User: A lone aspartate sits at the end of a helix in this site on a DUF4242 domain-containing protein from Actinomycetes. How does my antibody Fv meet it?

Target: MPRMVITHDVVEIERWLKGKDERAAALGAVGSDVTDFVAADGSTRIAVSATIHDRAALQALIDAPPPEVLAQMESHGVVPPLTVYVEQ

Starting Fv: VH: QVQLVQSGAEVKKPGASVKVSCKASGYTFTMHFMNWVRQAPRQGLEWMGMINPYNGNTRYAQKFKDRVTMTRDTSTSTVYMELSSLRSEDTAVYYCARKYGGGVSGGYSDYWGQGTLVTVSS VL: DIVMTQTPLSLSVTPGQPASISCRSSESLENFFESNYLYWYLHKPGQPPQLLIYLASNRASGVPDRFSGSGSGTDFTLKISRVEAEDVGVYYCMQSLSGRPTFGGGTKVEIK

Co-folded model of the target and the binder:
């Protein structure tokens, strides 16, 4: 199963990190082993890695997030755009 | 309720510039890119570009890159599209449209402004 | 730029009859996840464009089930199983794969 990395900006690192359990739960239907990363340079860029079980479902989640997922992203301080990297 | 309210119709001469505004309300302005799309008389829809209202970063259609500037004002939740060196073929209805979902690629426009007619005539 | 070609340019349809609109792209719209960045819009006179289909085959919220999208790669189809008077307008396909969306030329649907 391929690994994936999603990167984006956030408003505040601490606010985003507090959302870890909610993100892991939200991604649990499409993936596993969800891991958060912060930029080593002290910027507000972040990454999330995961093993993806359902690629079509993840794509739909990114492209047309349910309103509750969008609200969760907003509450965590997510700043679009999301950039997706796929293990080759 | 999501609303996008655009500035009124304009008449311009060739060589002039036009700046169309689009005021957003009913959602978190910085969470969604804003697209600009136009439609010339008896022609189809044409994407002009988009702006990230959080940081002001833009991406423009190749056809317009040398003549279009998109900006925003977060304090008034307003985006602007300015088109310079106007020609008669720039006569069109200009729409702002909120981008829902996706990143730079993917996603779609879910709410549109009412449109702004720009007429370029000599 | 990815060129989007729609056929036909117009359709005149007896009410209650099916309609089919074709959209072809100059390059594949399939991403790494085998999803297709292809969207269908309806532009009715006096109204802003309205999304009908996203990711080639998913109906947008509130869109009647008589609308369906299909296809992959470079060839896509929008079908209306029974055309109604409210379906009159110009239909556009759009791609968003390249980060520079482009629209097809449009297909005008009329009731005869």
């Amino acid at each position: 199963m391929p690994r994936m990395v999603i990167t984006h900006d956030v408003v505040e690192i601490e606010r985003w990190l507090k959302g870890k359990d909610e993100r892991a739960a939200a991604l649990g239907a499409v993936g596993s082993d969800v891991t958060d990363f912060v930029a080593a340079d002290g910027s507000t860029r972040i990454a999330v890695s995961a093993t993806i079980h359902d690629r079509a479902a993840l794509q739909a989640l990114i492209d047309a997030p349910p309103p509750e997922v969008l609200a969760q992203m907003e509450s965590h301080g997510v700043v679009p755009p999301l950039t997706v990297y796929v293990e080759q | 309720q999501v609303q996008l309210v655009q500035s009124g119709a304009e008449v311009k001469k060739p060589g002039a510039s036009v700046k169309v505004s689009c005021k957003a309300s009913g959602y978190t302005f910085t969470m969604h890119f804003m697209n600009w799309v136009r439609q010339a008389p008896r022609q189809g829809l044409e994407w002009m570009g988009m702006i990230n209202p959080y940081n002001g970063n833009t991406r423009y259609a190749q056809k317009f890159k040398d003549r279009v500037t998109m900006t925003r004002d977060t304090s008034t939740s307003t985006v602007y599209m300015e088109l310079s060196s106007l020609r008669s073929e720039d006569t069109a209805v200009y729409y702002c449209a909120r981008k829902y979902g996706g990143g730079v690629s993917g996603g779609y426009s879910d709410y549109w402004g009412q449109g702004t007619l720009v007429t370029v005539s000599s | 730029d990815i060129v989007m070609t729609q056929t036909p340019l117009s359709l005149s349809v007896t009410p209650g009859q099916p309609a089919s609109i074709s959209c072809r792209s100059s390059e594949s719209l399939e991403n790494f996840f085998e999803s297709n960045y292809l969207y269908w819009y309806l532009h009715k006179p006096g109204q802003p464009p309205q999304l009908l289909i996203y990711l080639a085959s998913n109906r947008a919220s509130g869109v009647p089930d008589r609308f369906s999208g299909s296809g992959s790669g470079t060839d896509f189809t929008l079908k209306i199983s029974r055309v109604e008077a409210e379906d009159v307008g110009v239909y556009y396909c759009m791609q968003s794969l390249s980060g520079r969306p482009t629209f097809g030329g449009g297909t005008k649907v009329e009731i005869k």

Reply: Every structure and effect described here is computed rather than measured. With each chain numbered sequentially, that aspartate is target Asp63, hydrogen-bonded to light-chain Tyr39 and the backbone of heavy-chain Gly107. The light chain also covers target Arg55 and Gln59, while the heavy chain meets the proline-rich loops.

User: With tyrosine in place of heavy-chain Met31 and methionine in place of light-chain Tyr54, is the candidate expected to be stronger or weaker?

Reply: Far weaker, by prediction. Originally, heavy-chain Met31 rests against target Glu74, and light-chain Tyr54 against target Ala64. The candidate has no reliable pose, so I cannot say which replacement is responsible.

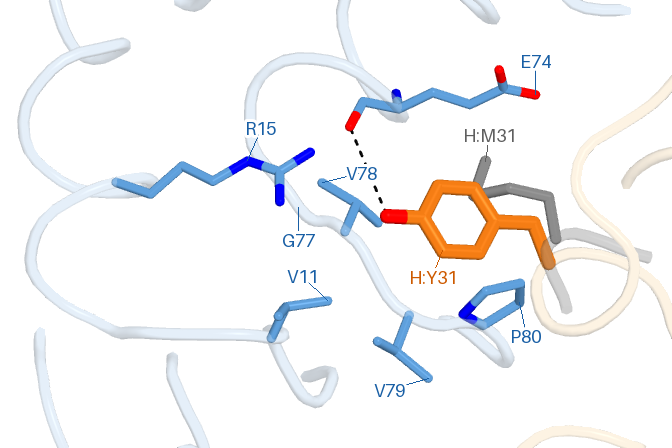
Tyrosine in place of heavy-chain Met31 near target Glu74, with the old side chain gray, the new one orange and target residues blue. Here and below, any dashes link polar atoms that lie close in one sampled model; a bond that most other predictions lack is treated as absent in the text.

User: How does asparagine in place of heavy-chain Tyr100, with glutamine in place of heavy-chain Gly107, compare with the incumbent?

Reply: It is predicted to bind far worse. Tyr100, in CDR-H3, lies against target Ala64, Pro65 and Leu70 and hydrogen-bonds to the Pro65 backbone. The new contacts are uncertain, but asparagine probably covers less surface, and glutamine may disturb the backbone facing target Asp63.

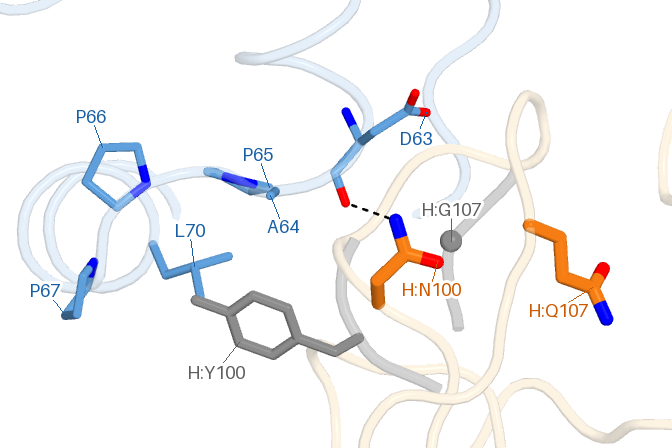
Asparagine and glutamine in place of heavy-chain Tyr100 and Gly107, near target Asp63, Pro65 and Leu70.

User: Do histidine in place of heavy-chain Gly106 and arginine in place of light-chain Leu55 weaken modelled binding?

Reply: Yes, greatly, in the prediction. The glycine grazes target Asp63 and the leucine leans on it. Arginine could in principle pair with that acid, but no dependable pose emerges to explain the result.

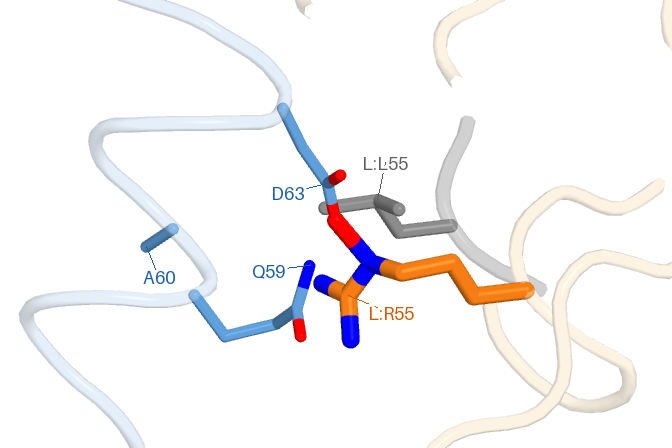
Arginine in place of light-chain Leu55, near target Gln59, Ala60 and Asp63.

User: With glutamine in place of heavy-chain Gly106 and tryptophan in place of light-chain Tyr54, does predicted binding tighten or loosen?

Reply: Seemingly neither, as modelled. The larger framework ring reaches target Ala60 as well as Ala64, while glutamine finds no lasting partner. Heavy-chain Gly102 loses its backbone bond to target Ile62, and light-chain Leu55 leaves target Asp63, perhaps cancelling the gain. The starting design remains the incumbent.

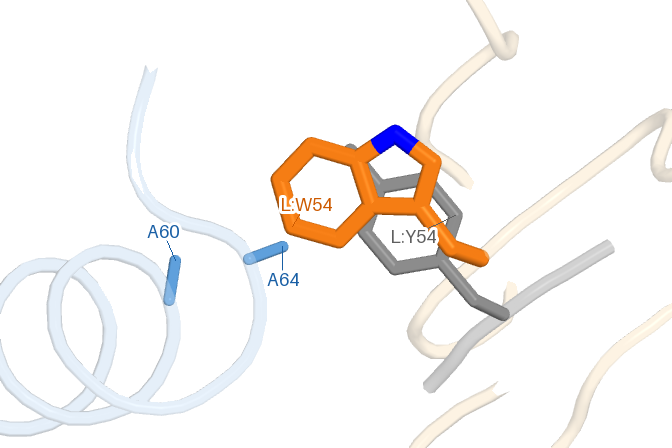
Tryptophan in place of light-chain Tyr54, near target Ala60 and Ala64.

User: Which has the tighter computed binding, the incumbent or a candidate with glutamate in place of heavy-chain Tyr100 and aspartate in place of heavy-chain Gly107?

Reply: The incumbent, by a wide predicted margin. The candidate's placement is uncertain, but it puts one acid where a ring meets nonpolar surface and another beside target Asp63, both plausibly costly.

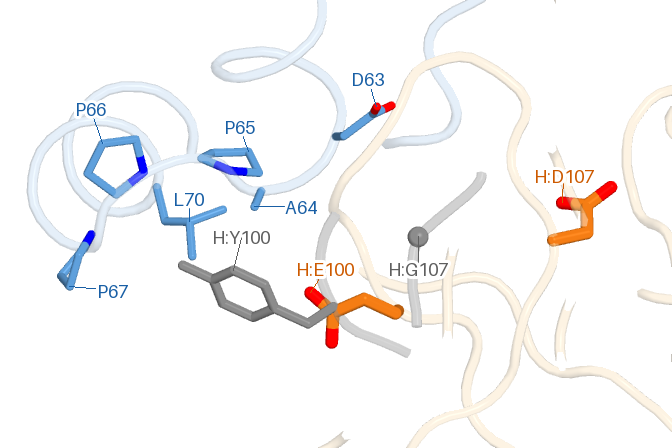
Glutamate and aspartate in place of heavy-chain Tyr100 and Gly107, near target Asp63, Pro65 and Leu70.

User: Any benefit from glutamate in place of heavy-chain Gly106 and leucine in place of light-chain Asn31?

Reply: None; the pair is a large predicted liability, with no settled pose. Leucine cannot reproduce the asparagine side chain's hydrogen bonding to target Gln59, and glutamate may repel target Asp63.

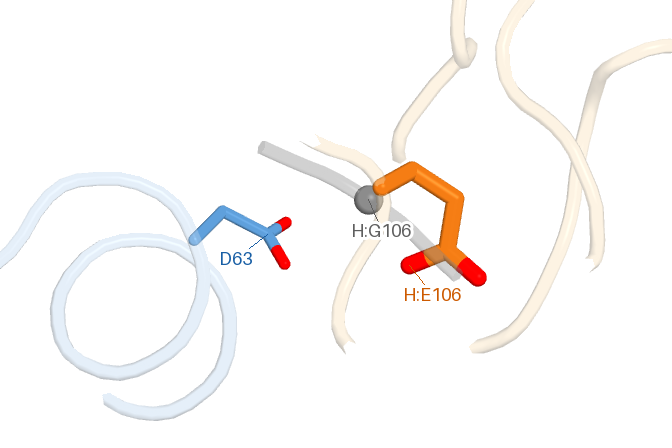
Glutamate in place of heavy-chain Gly106, near target Asp63.

User: Are tryptophan in place of heavy-chain Gly101 and asparagine in place of light-chain Phe33 expected to make a stronger or weaker binder?

Reply: Neither; predicted binding is comparable, and the incumbent stays. Where glycine only skims the surface, tryptophan covers target Pro65, Leu70, Met73 and Leu82 and hydrogen-bonds to the Ile62 backbone. Asparagine adds hydrogen bonds to target Arg55 and Gln59 but gives up phenylalanine's contacts with target Met4, Val84 and Val86. Heavy-chain Gly102 and light-chain Leu55 again lose their contacts, so gains and losses may balance.

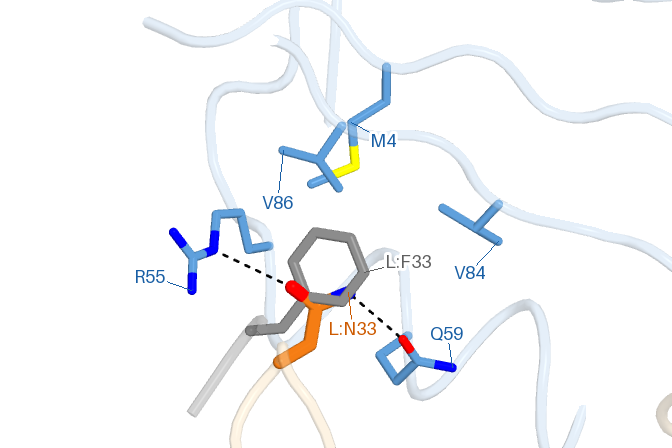
Asparagine in place of light-chain Phe33, near target Met4, Arg55, Gln59, Val84 and Val86.

User: How does serine in place of both heavy-chain Met31 and Asn52 compare with the incumbent?

Reply: Its computed binding is much worse. Serine may be too short to reach target Glu74 as methionine does, or the target Pro80 backbone that asparagine hydrogen-bonds to. There is no trustworthy pose to check.

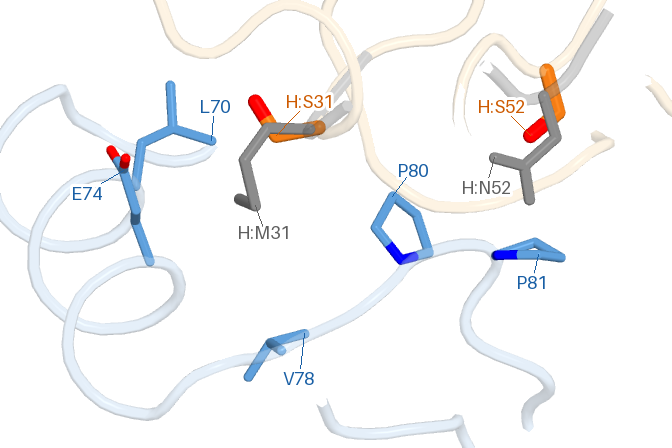
Serine in place of heavy-chain Met31 and Asn52, near target Glu74 and Pro80.

User: Is the binder predicted to be weaker with serine in place of heavy-chain Met31 and histidine in place of light-chain Asn58?

Reply: Yes, it is expected to be far weaker, and its pose is unresolved. The asparagine has no regular target contact, which casts suspicion on losing methionine's packing, though that replacement is not isolated.

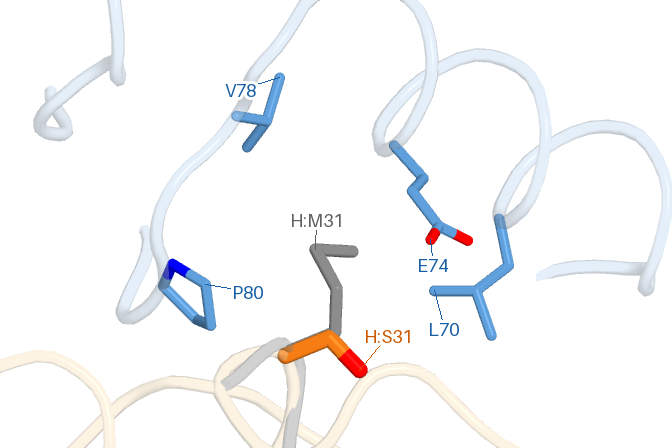
Serine in place of heavy-chain Met31, overlaid on the earlier pose near target Glu74.

User: Do aspartate in place of heavy-chain Gly107 and leucine in place of light-chain Tyr37 tighten or loosen modelled binding?

Reply: They loosen it sharply, by prediction. The tyrosine touches and hydrogen-bonds to target Gln59, and leucine lacks its hydroxyl. Aspartate might strain the loop at target Asp63. Without a credible pose, neither explanation is secure.

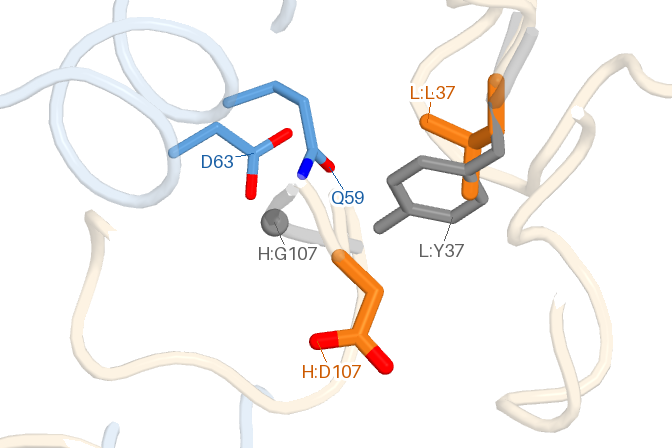
Leucine in place of light-chain Tyr37 and aspartate in place of heavy-chain Gly107, near target Gln59 and Asp63.

User: Which is expected to hold tighter, the incumbent or a candidate with serine in place of heavy-chain Met31 and tryptophan in place of heavy-chain Phe33?

Reply: The incumbent, by far, as modelled. The phenylalanine lies against target Pro80 and Pro81, good partners for an aromatic ring. The new arrangement is unclear; tryptophan may crowd them, or losing methionine may be enough.

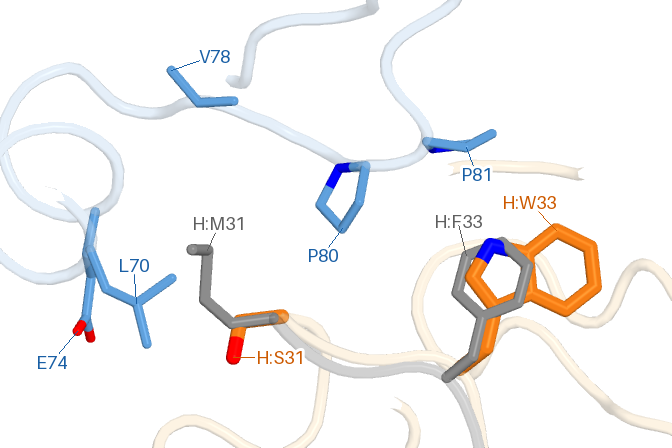
Serine and tryptophan in place of heavy-chain Met31 and Phe33, overlaid on the earlier pose near target Glu74, Pro80 and Pro81.

User: Any gain from serine in place of heavy-chain Gly107 and arginine in place of light-chain Ser35?

Reply: None; predicted binding falls steeply, leaving no firm pose. Light-chain Ser35 sits against target Gln59, where a long side chain may not fit, and the heavy-chain loop may need glycine's flexibility.

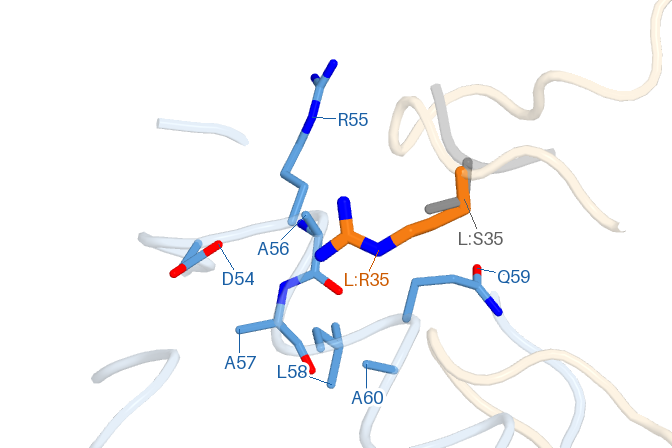
Arginine in place of light-chain Ser35, overlaid on the earlier pose near target Arg55 and Gln59.

User: Is computed binding stronger or weaker with isoleucine in place of heavy-chain Val104 and aspartate in place of light-chain Glu34?

Reply: Stronger, by prediction, and both replacements carry forward into a new incumbent. Isoleucine keeps valine's contact with target Pro81, and aspartate keeps the salt bridge to target Arg55. An extra methylene or a shorter acid may fit more snugly, but the unchanged contacts do not explain the gain.

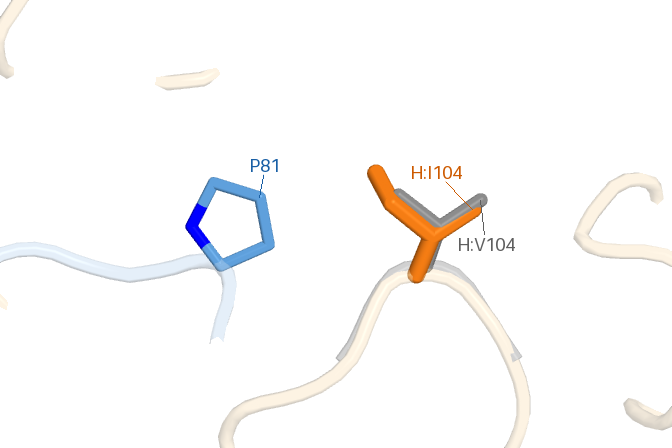
Isoleucine in place of heavy-chain Val104, near target Pro81.

User: How does leucine in place of heavy-chain Gly103, with glutamate in place of light-chain Ser35, compare with that incumbent?

Reply: It is predicted to bind far worse and cannot be placed reliably. The glycine brushes target Pro81 and Leu82, so leucine may force the loop to shift, while glutamate may crowd target Gln59.

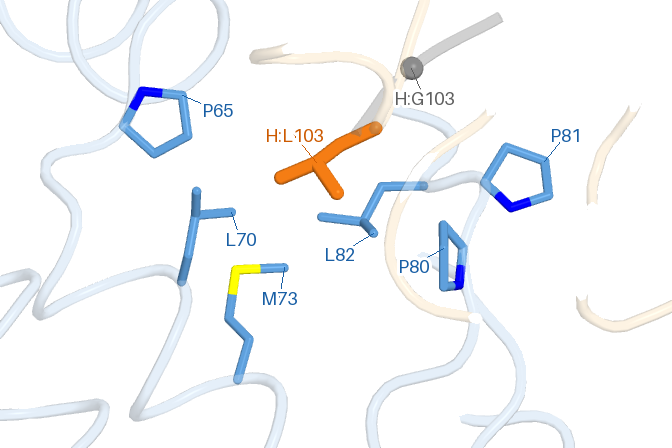
Leucine in place of heavy-chain Gly103, near target Pro81 and Leu82.

User: Would tyrosine in place of heavy-chain Phe33 and glutamate in place of heavy-chain Tyr100 weaken predicted binding?

Reply: Yes, severely, as computed, with no clear pose. Losing the ring on target Pro65 and Leu70 is a plausible cause, although the added hydroxyl near target Pro80 could contribute.

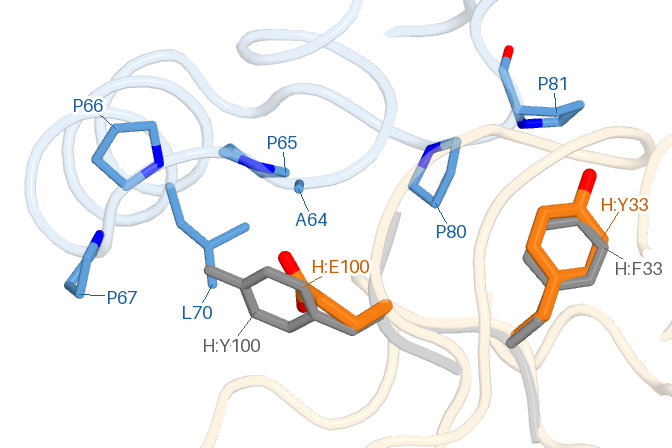
Tyrosine and glutamate in place of heavy-chain Phe33 and Tyr100, overlaid on the earlier pose near target Pro65, Leu70 and Pro80.

User: Is modelled binding tighter or looser with serine in place of heavy-chain Tyr100 and leucine in place of heavy-chain Gly103?

Reply: Much looser, in the prediction. Serine hydrogen-bonds to the target Asp63 backbone, and leucine's backbone to that of target Leu82. But tyrosine's packing disappears, heavy-chain Gly102 loses its bond to target Ile62, and heavy-chain Ile104 moves from target Pro81 to Ile62. The new bonds apparently cannot compensate.

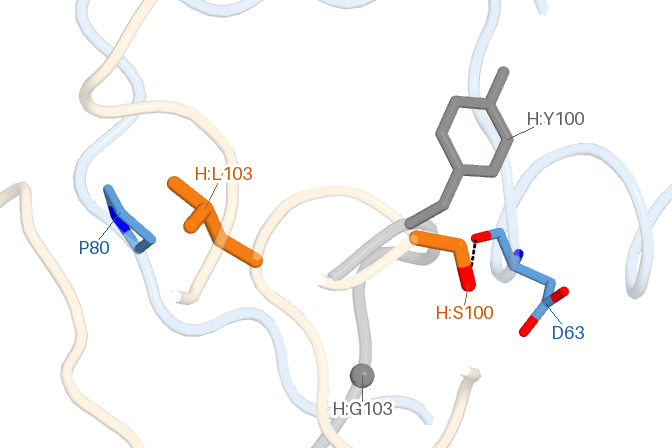
Serine and leucine in place of heavy-chain Tyr100 and Gly103, near target Asp63 and Pro80, with the old binder overlaid on the new pose.

User: Which has the higher expected affinity, the incumbent or a candidate with leucine in place of heavy-chain Gly102 and aspartate in place of light-chain Tyr37?

Reply: The candidate, by prediction, so both replacements are kept. Leucine retains the backbone bond to target Ile62, adds one to target Leu82, and nestles among target Ile62, Pro65, Met73 and Leu82. The tyrosine, only grazing the target in the incumbent, becomes an acid close to target Asp63, normally an unfavorable pairing.

Elsewhere, heavy-chain Met31 gains target Pro80 and light-chain Phe33 gains target Met4, while heavy-chain His32 and Tyr54 lose target Leu70 and Val11, respectively. Burying leucine plausibly outweighs the repulsion, but neither replacement is tested alone.

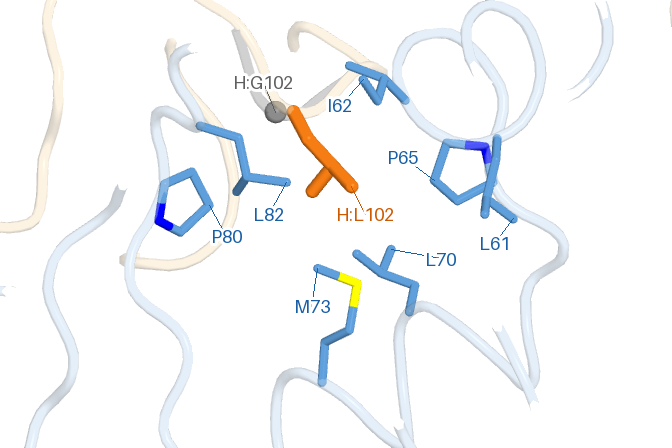
Leucine in place of heavy-chain Gly102, near target Ile62, Pro65, Met73 and Leu82.

User: Which design is best overall, and what does this target want?

Reply: That last candidate has a confidently modelled interface and far better predicted binding than the start. It carries heavy-chain Leu102 and Ile104 with light-chain Asp34 and Asp37.

Final Fv: VH: QVQLVQSGAEVKKPGASVKVSCKASGYTFTMHFMNWVRQAPRQGLEWMGMINPYNGNTRYAQKFKDRVTMTRDTSTSTVYMELSSLRSEDTAVYYCARKYGLGISGGYSDYWGQGTLVTVSS VL: DIVMTQTPLSLSVTPGQPASISCRSSESLENFFDSNDLYWYLHKPGQPPQLLIYLASNRASGVPDRFSGSGSGTDFTLKISRVEAEDVGVYYCMQSLSGRPTFGGGTKVEIK

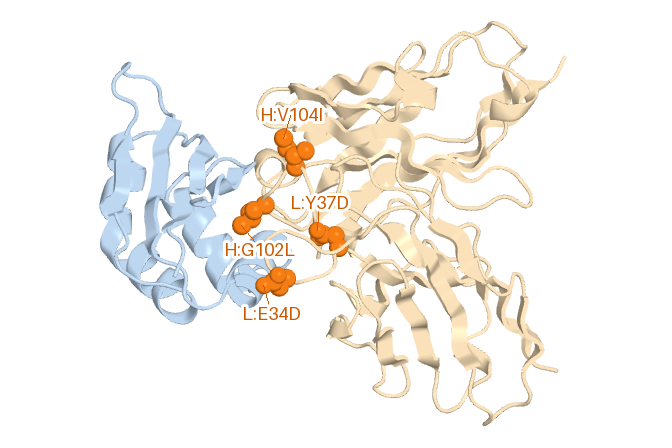
The final complex, with the target pale blue, the binder pale orange and side chains that differ from the start as orange spheres.

The predictions favor nonpolar heavy-chain side chains over the target's prolines and their neighbors: Leu102 between target Ile62 and Leu82, Ile104 on target Pro81, and aromatic Tyr100 and Phe33 on target Pro65 and Pro80. Heavy-chain Thr28 and Asn52 supply hydrogen bonds, and heavy-chain Met31 adds packing. Along the target helix, the favored design has light-chain Asn31 bonding to target Gln59, light-chain Phe33 lying against it, and an acid at light-chain position 34 pairing with target Arg55.

The predictions disfavor candidates with small or acidic residues at heavy-chain position 100, replacements of heavy-chain Met31, Gly103 or Gly107, or long charged side chains at light-chain position 35. Each warning comes from paired replacements, so blame on any single position remains an inference.